Reshaping a nanobody against a bacterial zinc ribbon protein

A tryptophan stands out on one helix of this target, a putative zinc ribbon domain-containing protein from bacteria, where it meets both the framework and a loop of a 124-residue nanobody. All structures here are computer models, and every effect on binding is predicted from them rather than measured.

Target sequence: MEEKICQSCGMNMKSAEDFGTNADGTRNEEYCIYCYQNGTFTRDVTMEEMVETNLEYLDHWNKETGNNFTPDEARPMLREFLSILKRWNKE

Starting nanobody: EVQLVESGGGVVQPGRSLRLSCAASGFTISENYMHWVRQAPGKGLEWIGYISKRRRIFYNPSLKSLVTISRDDSTNTLYLQMNSLRAEDTAIYYCAKAKYPPGMGSGLDFFDYWGKGTLVTVSS

Numbering runs sequentially along each chain, not by an antibody convention. The tryptophan is target W61, touched by the binder's framework W47 and by P102 and M104 of CDR3. Each trial makes one or more swaps in the parent, the best nanobody so far.

Trial 1 makes P101V in CDR3, where the proline rests against target E80 and F81. For binding to the target, the swap is predicted to be detrimental. The variant has no reliable placement, perhaps because the loop needs proline's backbone restraint.

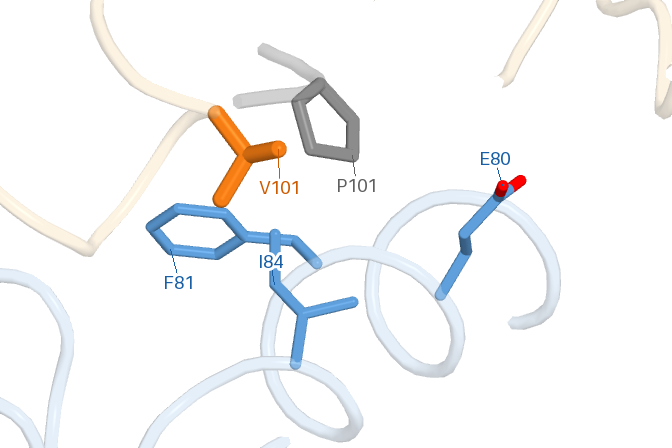
P101V is overlaid on the parent's pose near target E80, F81 and I84, with the old side chain gray, the new one orange and target residues blue. Dashes in these pictures mark polar contacts in a single prediction; the description keeps to bonds found in a majority of the models.

Trial 2, P102I, replaces the next proline, which touches target W61 and M77. As far as predicted binding goes, the swap is detrimental. Its contacts are uncertain, but a hydrophobic chain apparently cannot stand in for the compact ring.

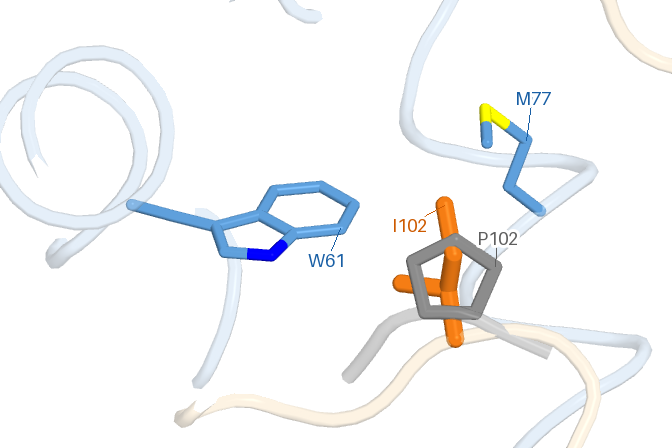
P102I is shown with target W61 and M77.

Trial 3 is Y50W+Y100F+M104D. In CDR2, Y50 touches target M77 and hydrogen-bonds to E80. In CDR3, Y100 meets target I5, F81, I84 and L85, while M104 lies among target N54, Y57, L58, W61 and L78. When these swaps enter the parent, predicted binding declines. No dependable complex emerges. A charge in M104's largely hydrophobic pocket is a plausible cause, though no swap is isolated.

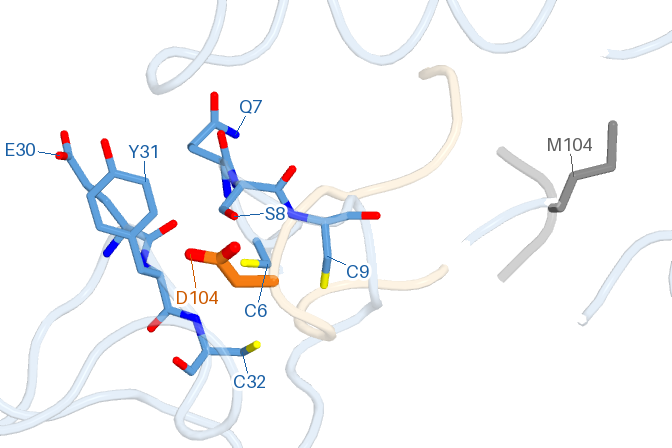
M104D is overlaid on the parent's pose, with target C6, Q7, S8, C9, E30, Y31 and C32 drawn.

Trial 4 makes L108F in CDR3, where leucine leans on target T65. If the swap goes ahead, the parent is expected to be outperformed. Phenylalanine meets the same threonine, perhaps covering it more fully, while binder Y50 loses its packing against target E80. L108F is carried forward.

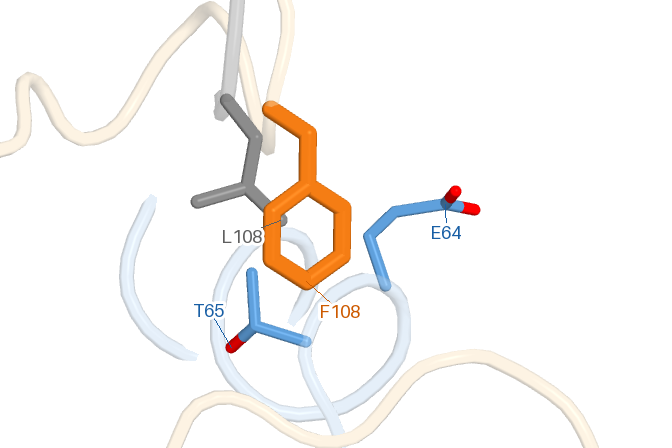
L108F is shown with target E64 and T65.

Trial 5, S52N, changes a CDR2 serine that hydrogen-bonds to target E80. For binding, the swap is computed to be neutral, and the parent stays. Asparagine keeps the bond and adds packing on E80, but binder M104 loses touch with target Y57, possibly offsetting any gain.

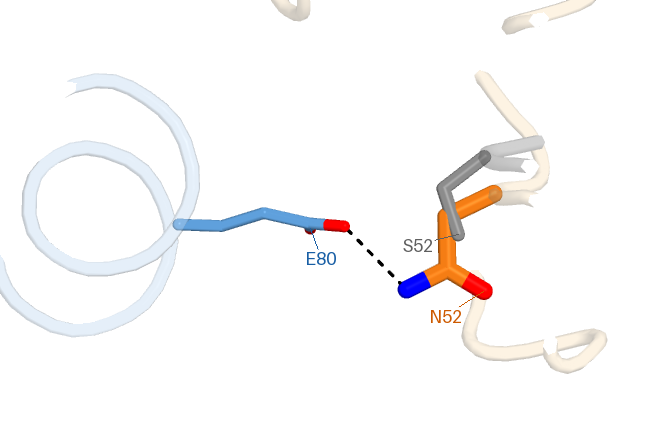
S52N is shown with target E80.

Trial 6 is F58Y+P101T+D109Y. F58 in CDR2 lies against target P76 and M77, P101 touches target E80, F81 and I84, and D109 in CDR3 forms a salt bridge with target K14. As far as predicted binding goes, the combination is strongly detrimental. It cannot be placed with confidence. Trial 1 makes the lost proline a suspect, though the other swaps may contribute.

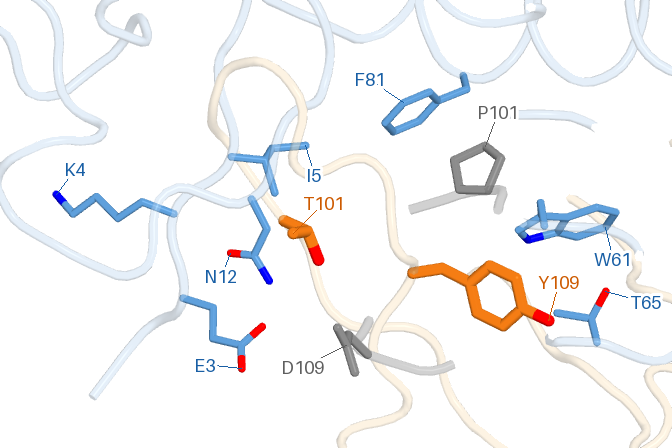
D109Y and P101T are overlaid on the parent's pose with target E3, K4, I5, N12, W61, T65 and F81.

Trial 7 is Y59W+Y100M+D109N. Y59 in CDR2 grazes target F69, Y100 covers the patch around target F81, and D109 pairs with target K14. When these swaps are introduced, modelled binding holds steady, so the parent remains. W59 still only grazes, M100 gives up target L85, N109 loses the salt bridge, and binder Y33 leaves target I84. A new backbone hydrogen bond from binder W47 to target N67 may compensate.

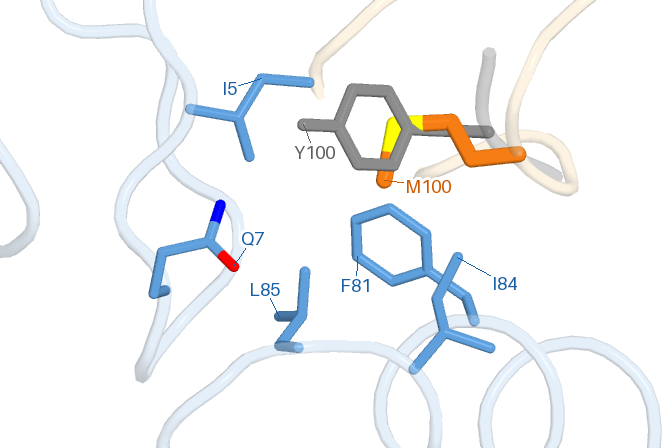
Y100M is shown with target I5, Q7, F81, I84 and L85.

Trial 8 is F58Y+M104F+F110Y. F58 sits on target P76 and M77, M104 occupies its pocket, and F110 in CDR3 touches target I5 and N12. If these swaps go ahead, the parent is expected to be matched, so they are not kept. Y58 adds hydrogen bonds to target E80 and the P76 backbone, and Y110 bonds to target N12. F104 trades target N54 for A74 and M77. The extra contacts bring no evident net benefit.

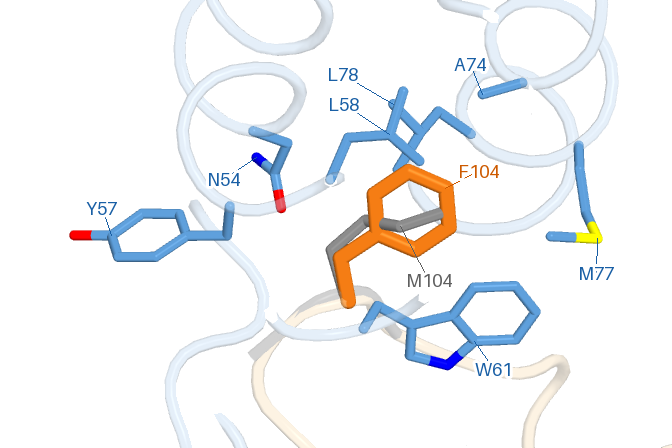
M104F is shown with target N54, Y57, L58, W61, A74, M77 and L78.

Trial 9, M104P, changes only the methionine in that pocket beside target W61. For binding, the swap is predicted to be detrimental. No trustworthy arrangement results; proline probably reaches too little of the pocket and may bend the loop.

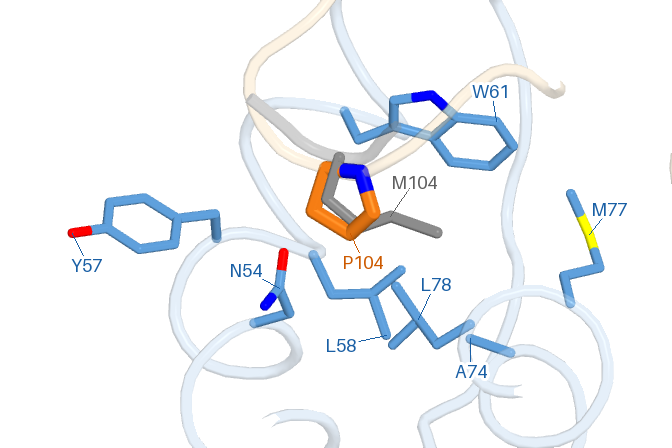
M104P is shown with target N54, Y57, L58, W61, A74, M77 and L78.

Trial 10 makes Y33V in CDR1, where tyrosine touches target I84. As far as computed binding goes, the swap is strongly detrimental. The variant finds no convincing position. Losing I84 alone is a poor explanation, since that contact vanishes in trial 7 without net cost.

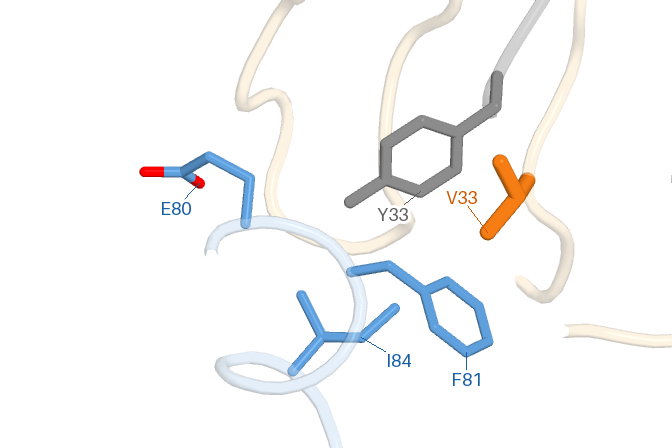
Y33V is shown with target E80, F81 and I84.

Trial 11, F108H, replaces the ring lying against target T65. When it enters the parent, predicted binding declines sharply. The new contacts are unresolved. Since leucine and phenylalanine both serve here, histidine's polarity is a likely cause.

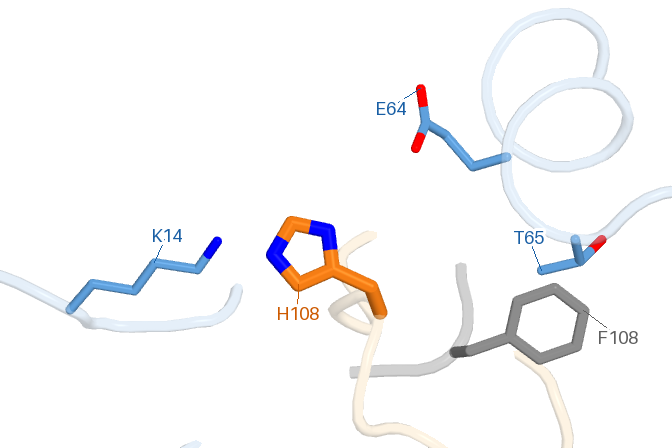
F108H is shown with target K14, E64 and T65.

Trial 12, Y33R, returns to the tyrosine beside target I84. If the swap goes ahead, the parent is expected to be by far the better binder. Again no reliable complex forms in the model. With both valine and arginine faring badly, the aromatic ring may be supporting the binder's own loops.

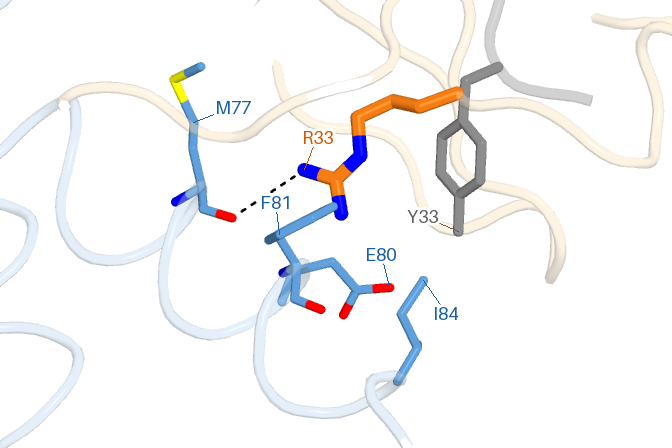
Y33R is shown with target M77, E80, F81 and I84.

Trial 13 is R54S+G103S+M104F. R54 in CDR2 brushes target E91, G103 in CDR3 brushes target W61 and F81, and M104 fills its pocket. For binding, the set is predicted to be strongly beneficial, and it is carried forward. S54 merely skims target E80. S103 hydrogen-bonds to the target G10 backbone and presses on F81, while F104 meets target Y57, L58, W61, A74, M77 and L78. The backbones of binder G105 and W47 gain bonds to target H60 and N67, respectively, although some contacts go, including binder K99's salt bridge to target E2. M104F also appears in the neutral trial 8, so the gain may depend on its companions.

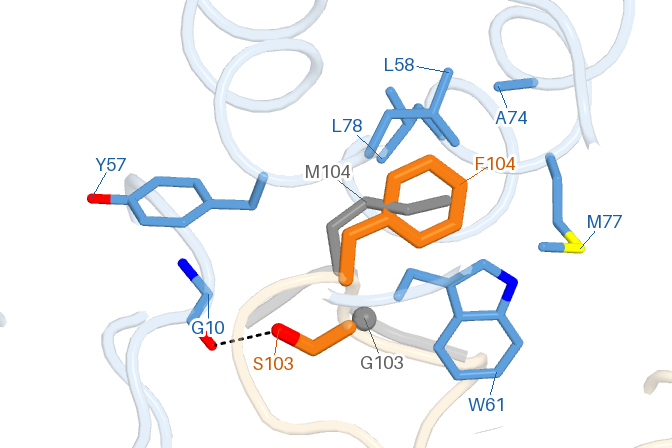
M104F and G103S are shown with target G10, Y57, L58, W61, A74, M77 and L78.

Trial 14 is R56S+I57T+F111L. R56 in CDR2 forms a salt bridge with target E80; its neighbor I57 and CDR3's F111 make no lasting target contact. As far as predicted binding goes, the set is neutral and is left behind. S56 hardly reaches E80, while binder Y50 packs against it and bonds to it, and Y33 regains target I84. Binder W47 and F58 lose contacts, suggesting an even trade.

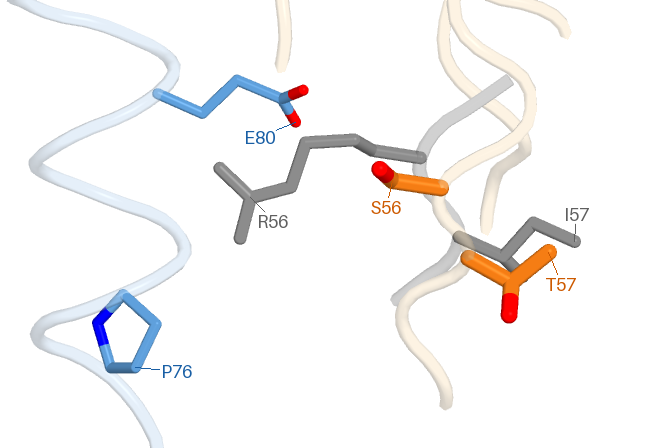
R56S and I57T are shown with target P76 and E80.

Trial 15 is S52G+R56S+F111L. In this parent S52 only grazes target E80, R56 pairs with it, and F111 has no consistent target partner. When these swaps are introduced, predicted binding improves, and all are kept. S56 now hydrogen-bonds to E80, G52 and L111 make no persistent target contact, and the surrounding shifts repeat those of trial 14. Glycine may give S56 room to settle, but retaining I57 could also explain the difference.

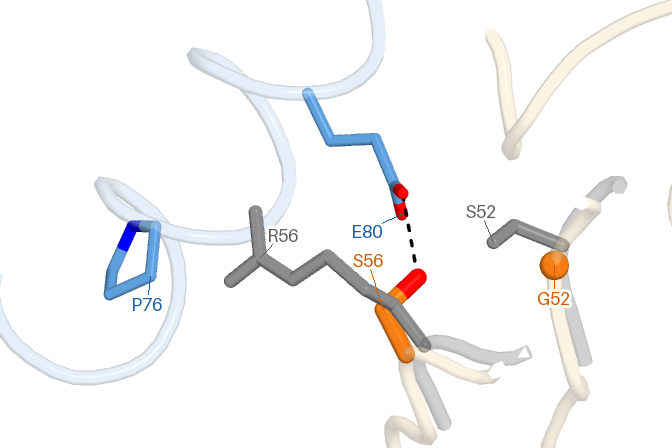
R56S and S52G are shown with target P76 and E80.

Trial 16 is S56G+S103M+G105S. S56 bonds to target E80, S103 bonds to target G10 and touches F81, and G105 skims target Y57 and H60. If these swaps go ahead, the parent is expected to remain the better binder. M103 rests on target I5 and F81, and S105 meets target Y57 with a backbone bond to H60. The hydrogen bonds from positions 56 and 103 disappear, as does binder D109's salt bridge, losses that probably outweigh the added packing.

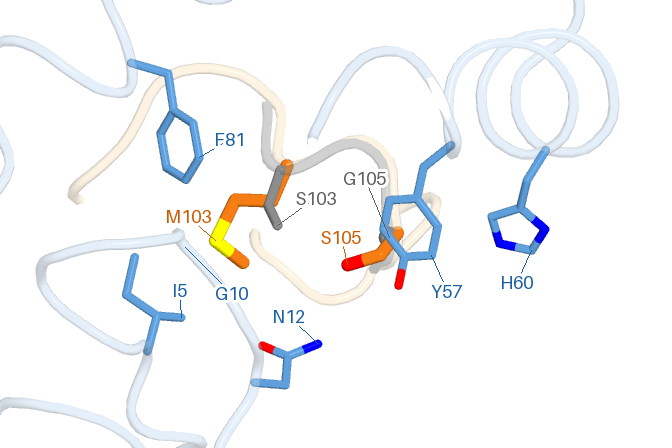
S103M and G105S are shown with target I5, G10, N12, Y57, H60 and F81.

The best design overall comes from trial 15. It carries S52G+R54S+R56S+G103S+M104F+L108F+F111L and is predicted to bind far better than the start, with a confidently modelled interface.

Final nanobody: EVQLVESGGGVVQPGRSLRLSCAASGFTISENYMHWVRQAPGKGLEWIGYIGKSRSIFYNPSLKSLVTISRDDSTNTLYLQMNSLRAEDTAIYYCAKAKYPPSFGSGFDFLDYWGKGTLVTVSS

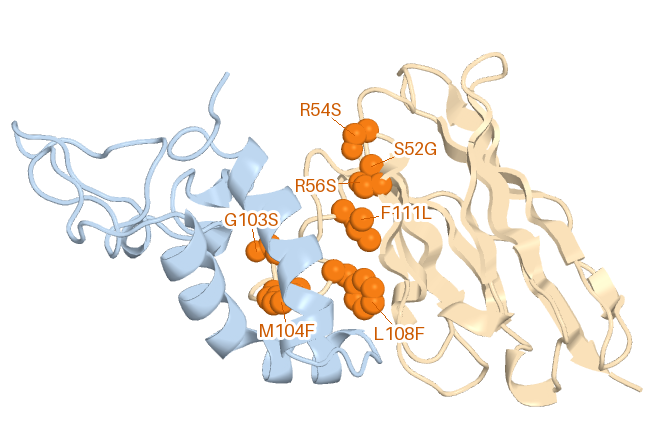
The final complex shows the target in pale blue and the binder in pale orange, with side chains that differ from the start as orange spheres.

The predictions favor a binder that covers the hydrophobic helical surface around target W61, M77 and F81. In CDR3 that means prolines at 101 and 102, a large nonpolar side chain at 104, a bulky one at 100, and phenylalanine at 108 against target T65. Tyrosine is favored at binder position 33, while framework W47, N60, P61 and S62, never varied, hold the target stretch from T65 to F69. Small hydrogen-bonding side chains at binder 56 and 103 appear to suit target E80 and the G10 backbone, though they are tested only in combinations. The predictions argue against replacing the prolines or Y33, against histidine at 108, and against proline or, less certainly, a negative charge at 104.